# Side-chain recognition in a minibinder for an Aureimonas HPt domain

The target was an HPt domain-containing protein from unclassified Aureimonas.

Target sequence: MPRSSSLRIEPIFAPDIPAVASRERPVDLVHLSHQTMGDAALEREVLGLLGRQLNAVSGRLDGAELDERHRVAHALKGACLNVGAFRLARAAEALESHPASIEALRGFETEMRTTALFVADLLRG

Starting binder: PSEVERALHRYRRDGDAETFFELQREVEKVGLAEFARVADEFLARHPIEGVAGALLRGFIRRVRAAA

Co-folded model of the target and the binder:
Amino acid sequence: MPRSSSLRIEPIFAPDIPAVASRERPVDLVHLSHQTMGDAALEREVLGLLGRQLNAVSGRLDGAELDERHRVAHALKGACLNVGAFRLARAAEALESHPASIEALRGFETEMRTTALFVADLLRG
Amino acid sequence: PSEVERALHRYRRDGDAETFFELQREVEKVGLAEFARVADEFLARHPIEGVAGALLRGFIRRVRAAA
């Protein structure tokens, strides 16, 4: 029985490709495929976890202490960079750096909503 | 702590693609079986939830399948 026998432990694709095309999508699906090593079940699991995390954060940050905003933004930034949600990752970094900024909070919430809808659509198809 | 353990702590802290890539490089250095053993022991002591955790557990499964 022929198999691809070796573990693919190479880095994800060489990221000298500009992020221009990925900036139009809430999740860069090429990046996600690399991170999940082409495992479609893992892709769906990871997308589901991201969607649930975004829903859990939704509406919580207006009343949160600033250090909680920072901590939530840091955690989401990491998850987003790992998955390929680069638009939301940039908004999360802005909020992490400026937790008191209303503009950073609004941008972050907008990108969370957009990303959550995109993920929900992916998981239906 | 071993280099694998230090990389796992960074991944637990940041949970991003860069720290995930660091873990993948550790497999080349220590080998499949040792990485999987250390990573499983680490997760038993230091659970990682969410996206970062799912990706690491998926990677460990792939490492074990290749061992």
């Amino acid at each position: 029985m022929p198999r691809s026998s070796s573990l693919r432990i190479e880095p994800i694709f060489a990221p000298d490709i500009p992020a221009v095309a990925s900036r139009e999508r809430p999740v860069d699906l090429v990046h996600l495929s690399h991170q999940t090593m082409g495992d479609a079940a893992l892709e769906r699991e990871v997308l589901g976890l991201l969607g649930r995390q975004l829903n859990a954060v939704s509406g919580r940050l207006d009343g949160a202490e600033l250090d909680e905003r920072h901590r939530v933004a840091h955690a989401l930034k990491g998850a987003c960079l790992n998955v390929g949600a680069f638009r939301l990752a940039r908004a999360a970094e802005a909020l992490e750096s400026h937790p008191a900024s209303i503009e950073a909070l609004r941008g972050f919430e907008t990108e969370m909503r957009t990303t959550a809808l995109f993920v929900a659509d992916l998981l239906r198809g | 702590p071993s280099e694998v353990e230090r990389a796992l702590h960074r991944y637990r802290r940041d949970g991003d693609a860069e720290t995930f890539f660091e873990l993948q490089r550790e497999v080349e250095k220590v080998g499949l079986a040792e990485f999987a053993r250390v990573a499983d022991e680490f997760l038993a002591r230091h659970p990682i939830e969410g996206v970062a955790g799912a990706l690491l557990r998926g990677f460990i499964r792939r490492v074990r399948a290749a061992a």

All structures and binding outcomes described here came from computation, not from experiment.

## The start of helix 2

In trial 1, the binder replacement Ala17Pro gave a predicted gain. At the start of helix 2, alanine had only grazed the target, whereas proline settled against target Leu81 and Asn82. Proline suits a helix's first turn, and its ring may have supplied useful nonpolar surface. The gain came although binder Tyr11 lost its hydrogen bond to target Asn82, and binder Asp16 and Leu55 lost some packing. This design became the reference, the basis for the next comparison.

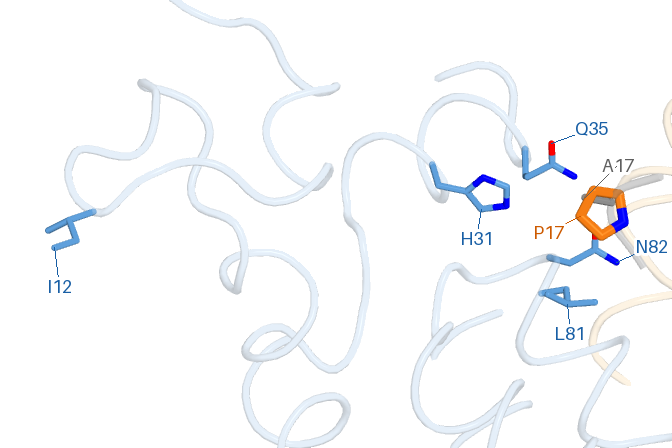
Ala17Pro near target Leu81 and Asn82, with the old side chain gray, the new one orange and target residues blue. Only one of the repeated predictions is pictured each time, with dashes for its possible hydrogen bonds; the discussion ignores those that don't recur across predictions.

Trial 2 combined Pro17Ala, Gln24His, Ala36Leu and Ile60Leu, and outperformed the reference in silico. Restoring alanine gave up the proline's packing, while the contacts lost in trial 1 returned. His24, in helix 2, brushed target Ile9 and Glu10, where glutamine had made no lasting contact. Positions 36 and 60, in helices 3 and 4, stayed clear of the target, so their leucines may have acted through the binder's fold. No single replacement could be credited. This design became the reference and remained so until outperformed.

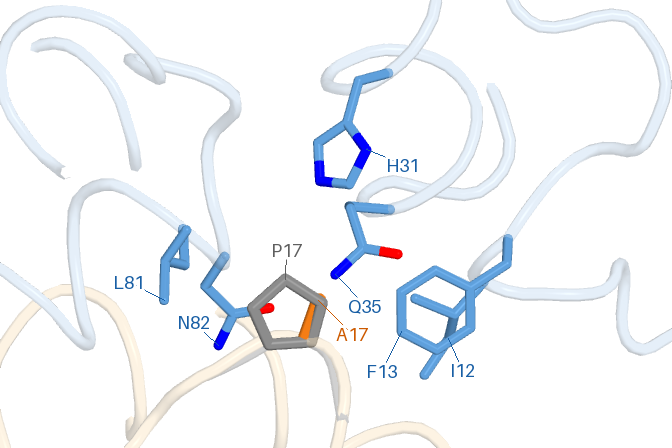
Pro17Ala near target His31, Gln35, Leu81 and Asn82, with the old binder laid onto the new pose.

## The rim and the surface beyond it

His9Phe, in trial 3, left predicted binding about the same. Neither ring at this helix 1 position engaged the target, and the replacement was not kept.

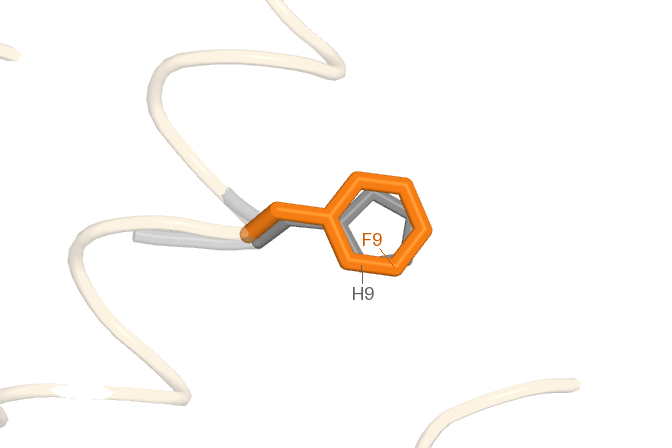
His9Phe, with no target residue close enough to be drawn.

Trial 4 tested Phe59Leu, with no appreciable predicted change. Phenylalanine in helix 4 had rested on target Ile9, and leucine leaned on target Met37 instead. One hydrophobic contact apparently substituted for another. The reference retained Phe59.

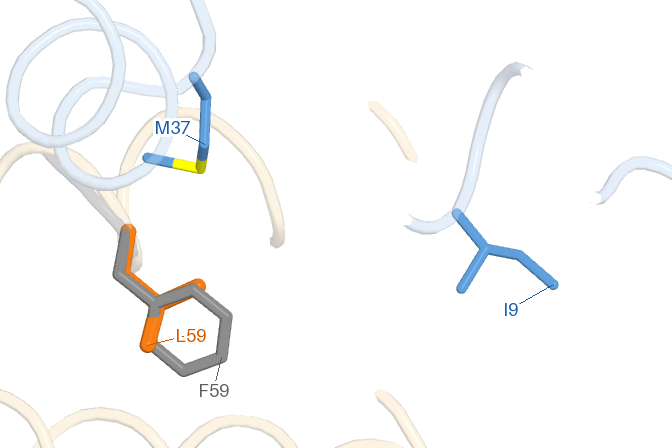
Phe59Leu beside target Ile9 and Met37.

Glu22Asp was likewise neutral in silico in trial 5 and was set aside. It shortened an acidic helix 2 side chain that had no steady target partner before or after.

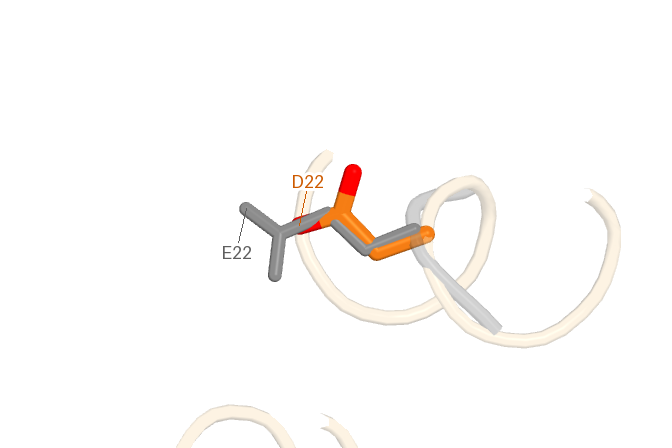
Glu22Asp, with no target residue within drawing range.

## Helix 4 and the polar contacts of helix 1

Trial 6 introduced Tyr11Glu, Glu18Gln, Leu55His and Arg62His, and produced a large predicted loss. No reliable binding arrangement emerged, so only the former contacts offered clues. Binder Tyr11 had hydrogen-bonded to target Asn82, and Glu18 had merely skimmed target Phe13. In helix 4, Leu55 had nestled against target Gln35, Val46 and Asn82, while Arg62 had lain along target Met37 and hydrogen-bonded to its backbone. A polar histidine may have suited the leucine's site poorly, but the effects could not be separated.

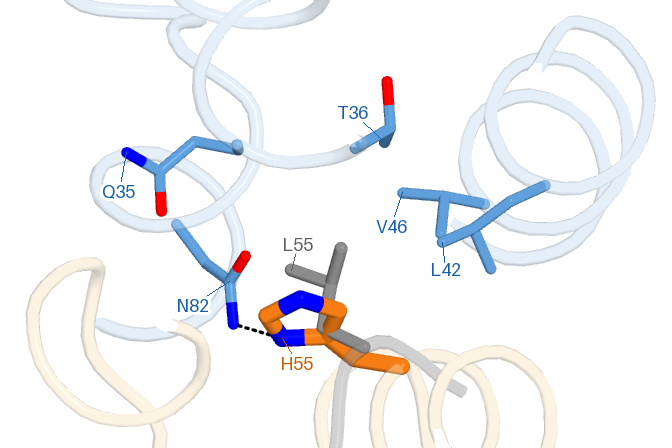
Leu55His among target Gln35, Thr36, Leu42, Val46 and Asn82.

With His9Leu, Glu28Arg, Gly58Ala and Phe59Leu, trial 7 yielded a poorer predicted binder. Positions 9 and 28 remained out of contact. Gly58 had lightly touched target Met37 and Leu42, and alanine now pressed on that leucine. Leu59 gave up target Ile9 for a faint contact with target Met37. Meanwhile, binder Ala54 came away from target Glu45, and binder Leu55 from target Gln35. Since Phe59Leu alone had been neutral, one plausible reading was that the added methyl at 58 nudged helix 4 out of place.

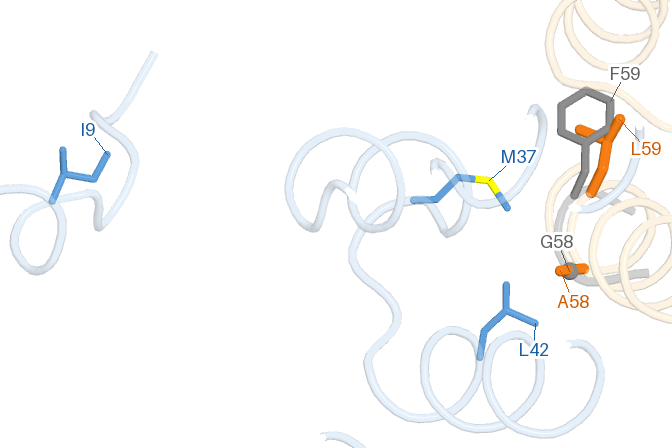
Gly58Ala and Phe59Leu beside target Ile9, Met37 and Leu42.

In trial 8, Val4Ala made little predicted difference and was not adopted. Neither side chain, near the start of helix 1, made steady contact with the target.

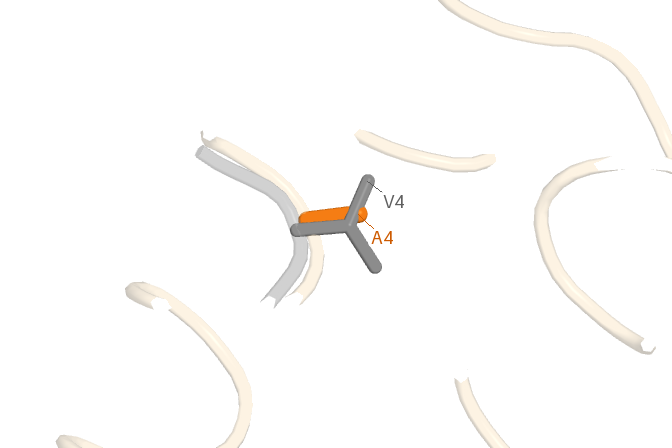
Val4Ala, with no target residue near enough to show.

Predicted binding was far weaker in trial 9, which combined Asp14Glu, Leu32Met, Gly58Leu and Phe59Leu. The binder could not be placed with confidence. Asp14, in helix 1, had hydrogen-bonded to target His74, a geometry that a longer acid might upset, while binder Leu32 had been out of contact. Leucine at 58 put a branched side chain where glycine had already touched the target. Crowding there would also fit trial 7, though neither trial isolated it.

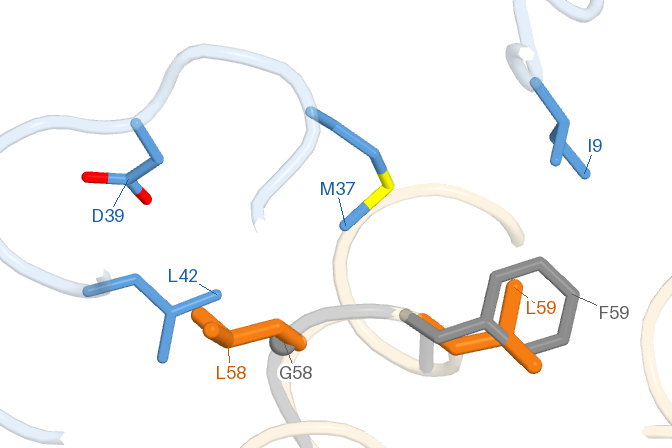
Gly58Leu and Phe59Leu near target Ile9, Met37, Asp39 and Leu42, with the variant laid onto the earlier design's pose.

## Around target Gln35, His74 and Asn82

Phe20Trp alone caused a large predicted loss in trial 10. Both aromatic side chains, in helix 2, only brushed target Gln35 and Asn82. Elsewhere, however, binder Tyr11 lost its hydrogen bond to target Asn82, and binder Leu55 left target Gln35. The larger indole may have disturbed the binder's own packing. The lost contacts did not explain the outcome by themselves, because they had also disappeared in trial 1.

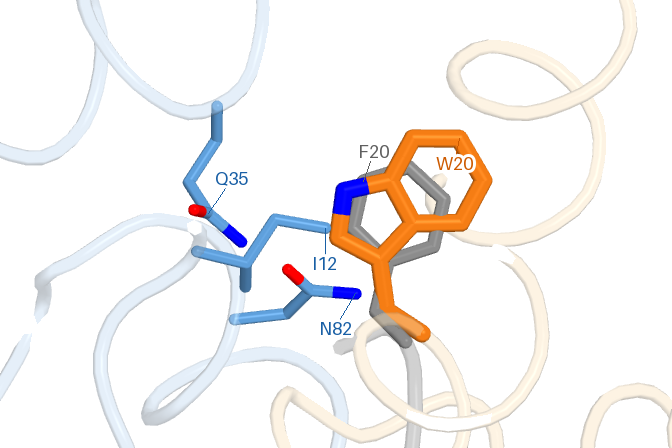
Phe20Trp near target Ile12, Gln35 and Asn82.

Trial 11, with Phe21Asn, Val27Ile, Leu55Phe and Arg62Gln, performed about as well as the reference in silico. In helix 2, Asn21 traded packing on target Phe13 for a hydrogen bond to target Gln35, and Ile27 lost valine's slight touch on target Ile9. Phe55 kept leucine's partners and also reached target Thr36 and Val83. Gln62 still lay against target Met37, but without the hydrogen bond.

Binder Ala17 and Phe20 now packed against target Asn82, while binder Tyr11 and Gly15 lost their hydrogen bonds to it, and binder Val51 left target Val46. Gains and losses seemingly balanced, suggesting that position 55 had room for a larger hydrophobe. The reference stood.

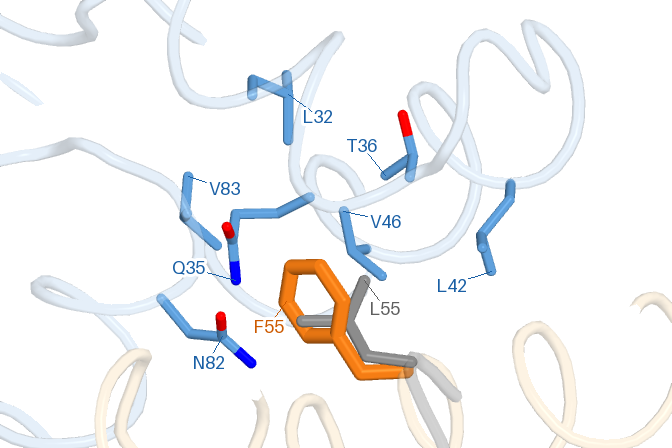
Leu55Phe among target Gln35, Thr36, Val46, Asn82 and Val83.

The replacements Asp16Trp, Ala17Gln, Arg61Met and Ala66Leu underperformed badly in silico in trial 12. Asp16, in the loop after helix 1, had fitted against target Gly78 and Leu81; tryptophan instead made a backbone hydrogen bond to target Asn82. Gln17 reached target His31 and Phe86. In helix 4, Met61 lost arginine's slight contacts with target Asp39 and Leu42, and Leu66 met target Ile9 where alanine had grazed target Leu7.

Despite the new contacts, binder Tyr11 lost its hydrogen bond to target Asn82, and binder Arg13 and Asp14 lost theirs to target His74. Added bulk may have shifted the loop from its seat.

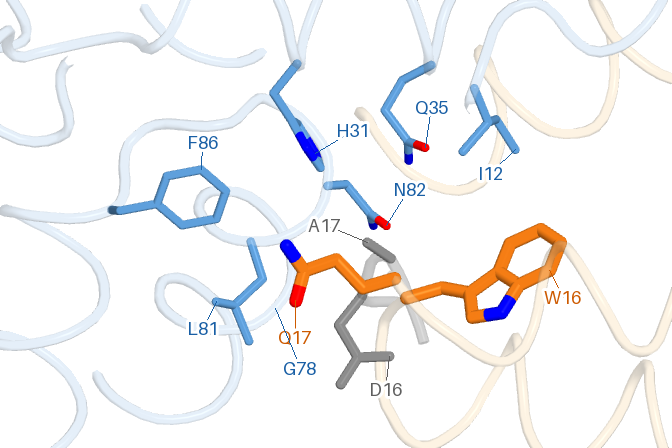
Ala17Gln and Asp16Trp near target His31, Gly78, Leu81, Asn82 and Phe86.

Trial 13 brought together Gly15Ser, Phe21Leu, Val27Met and Leu32Ile, and gave a much poorer predicted binder. The backbone of Gly15 had hydrogen-bonded to target Asn82, which serine hardly touched. Leu21 lost the ring's contact with target Phe13, while contacts at 27 and 32 were unchanged. A new salt bridge joined binder Arg61 to target Asp39, but the hydrogen bonds of binder Tyr11, Arg13 and Asp14 again disappeared. Glycine permits backbone angles that other residues resist, so serine may have reshaped the loop.

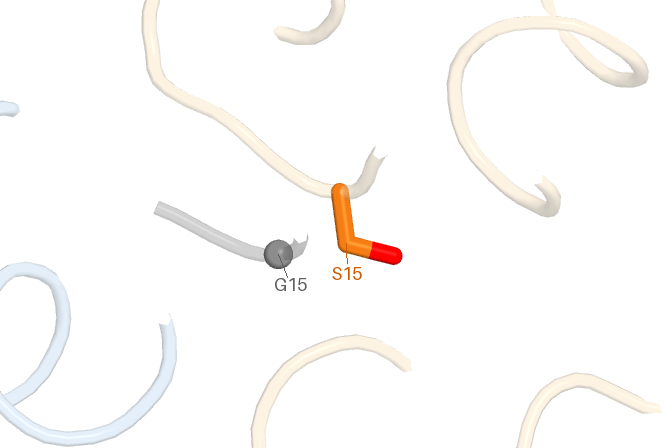
Gly15Ser, with no target residue close enough to be drawn.

## Helix 2 and the face of helix 4

Glu28Asp brought neither predicted gain nor loss in trial 14 and was not retained. Neither acid at this helix 2 position had a steady partner on the target.

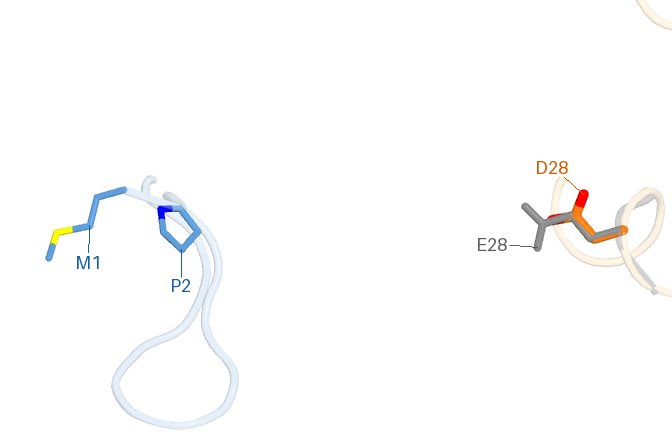
Glu28Asp with target Met1 and Pro2.

In trial 15, Glu18Asp, Leu55Asn, Arg61Tyr and Ala66Ser made predicted binding far weaker. The model found no convincing placement. Binder positions 18, 61 and 66 had touched the target only lightly, leaving Leu55 as the likeliest cause. Like histidine in trial 6, asparagine would have set polar groups against target Val46, where leucine and phenylalanine had offered hydrocarbon.

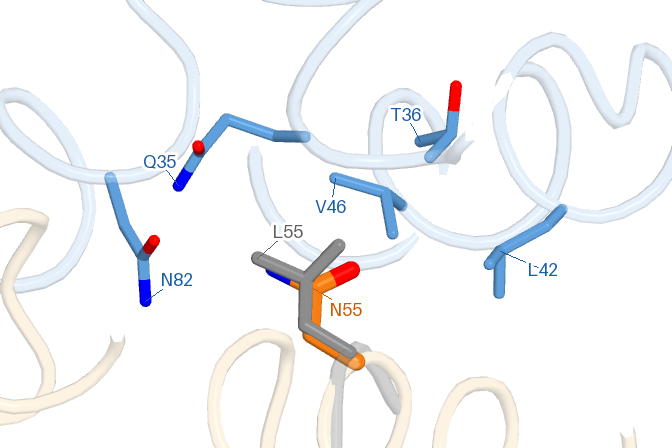
Leu55Asn among target Gln35, Thr36, Leu42, Val46 and Asn82, with the variant laid onto the earlier design's pose.

A large predicted loss followed Tyr11Glu, Asp16Ser, His24Phe and Ala66Ile in trial 16. Glu11 did not replace tyrosine's hydrogen bond to target Asn82, and Ser16 kept just a trace of contact with target Gly78, losing target Leu81. Phe24 lay more firmly on target Glu10 than histidine had, while Ile66 made no steady contact. Binder Arg62 also lost its hydrogen bond to target Met37. Extra packing at the rim apparently could not offset these losses.

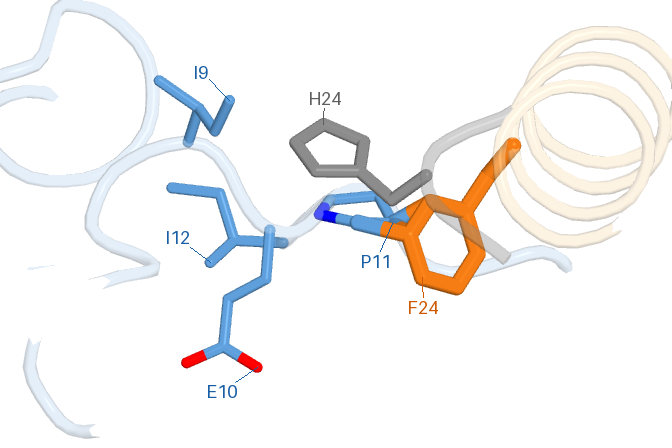
His24Phe beside target Ile9, Glu10, Pro11 and Ile12.

Ala54Phe, in trial 17, underperformed by a wide margin in silico. Alanine had sat directly against target Glu45, and with phenylalanine no dependable complex was predicted. The ring was probably too large for the gap between helix 4 and the target.

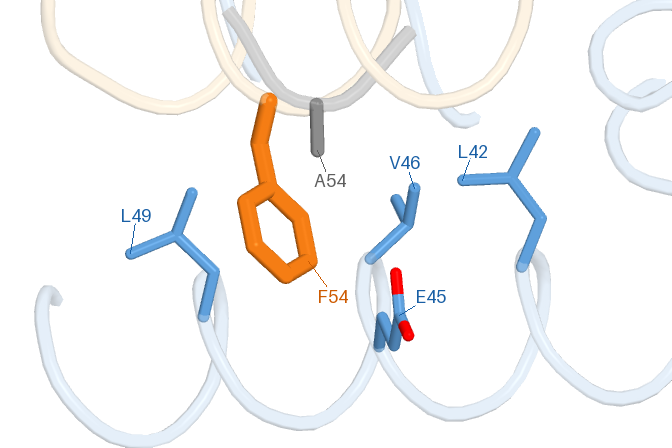
Ala54Phe facing target Leu42, Glu45, Val46 and Leu49.

## What the target wants

The best design was that of trial 2, which differed from the start by Gln24His, Ala36Leu and Ile60Leu. It was a better predicted binder than the start, with a confidently modelled interface.

Final binder: PSEVERALHRYRRDGDAETFFELHREVEKVGLAEFLRVADEFLARHPIEGVAGALLRGFLRRVRAAA

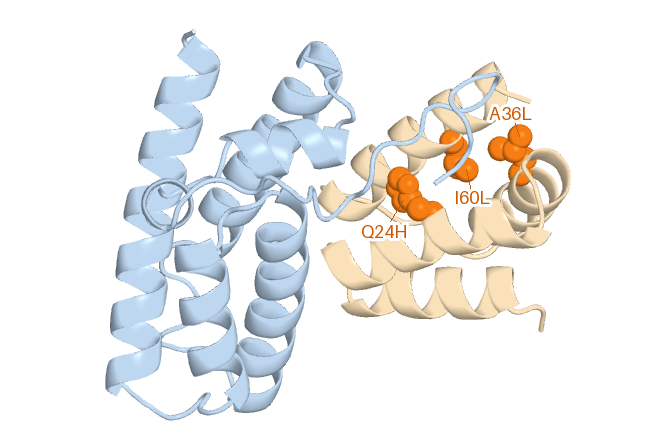
The whole final complex, with the target pale blue, the binder pale orange and side chains that differ from the start as orange spheres.

The predictions favored a close-fitting, nonpolar face on helix 4. Binder Val51, never replaced, sat among target Val46, Leu49, Leu50, Ala79 and Val83. Position 54 needed to stay small, and probably 58 as well. Position 55 appeared to need a hydrophobe such as leucine or phenylalanine, and 59 accepted either. Binder Arg62 added packing and a hydrogen bond at target Met37.

They also favored preserving the end of helix 1 and its loop. There, the binder's Arg13 backbone and Asp14 engaged target His74, binder Tyr11 and the Gly15 backbone engaged target Asn82, and binder Asp16 fitted against target Gly78 and Leu81. The bonds to target Asn82 could sometimes be given up, but loss of those to target His74 accompanied large predicted losses.

The clearest things to avoid were tryptophan at binder position 20 and phenylalanine at 54. Combined replacements also cautioned against polar residues at 55, glutamate at 11, bulk at 58 and changes to Gly15 or Asp16. Single replacements away from the interface, at 4, 9, 22 and 28, offered no predicted benefit.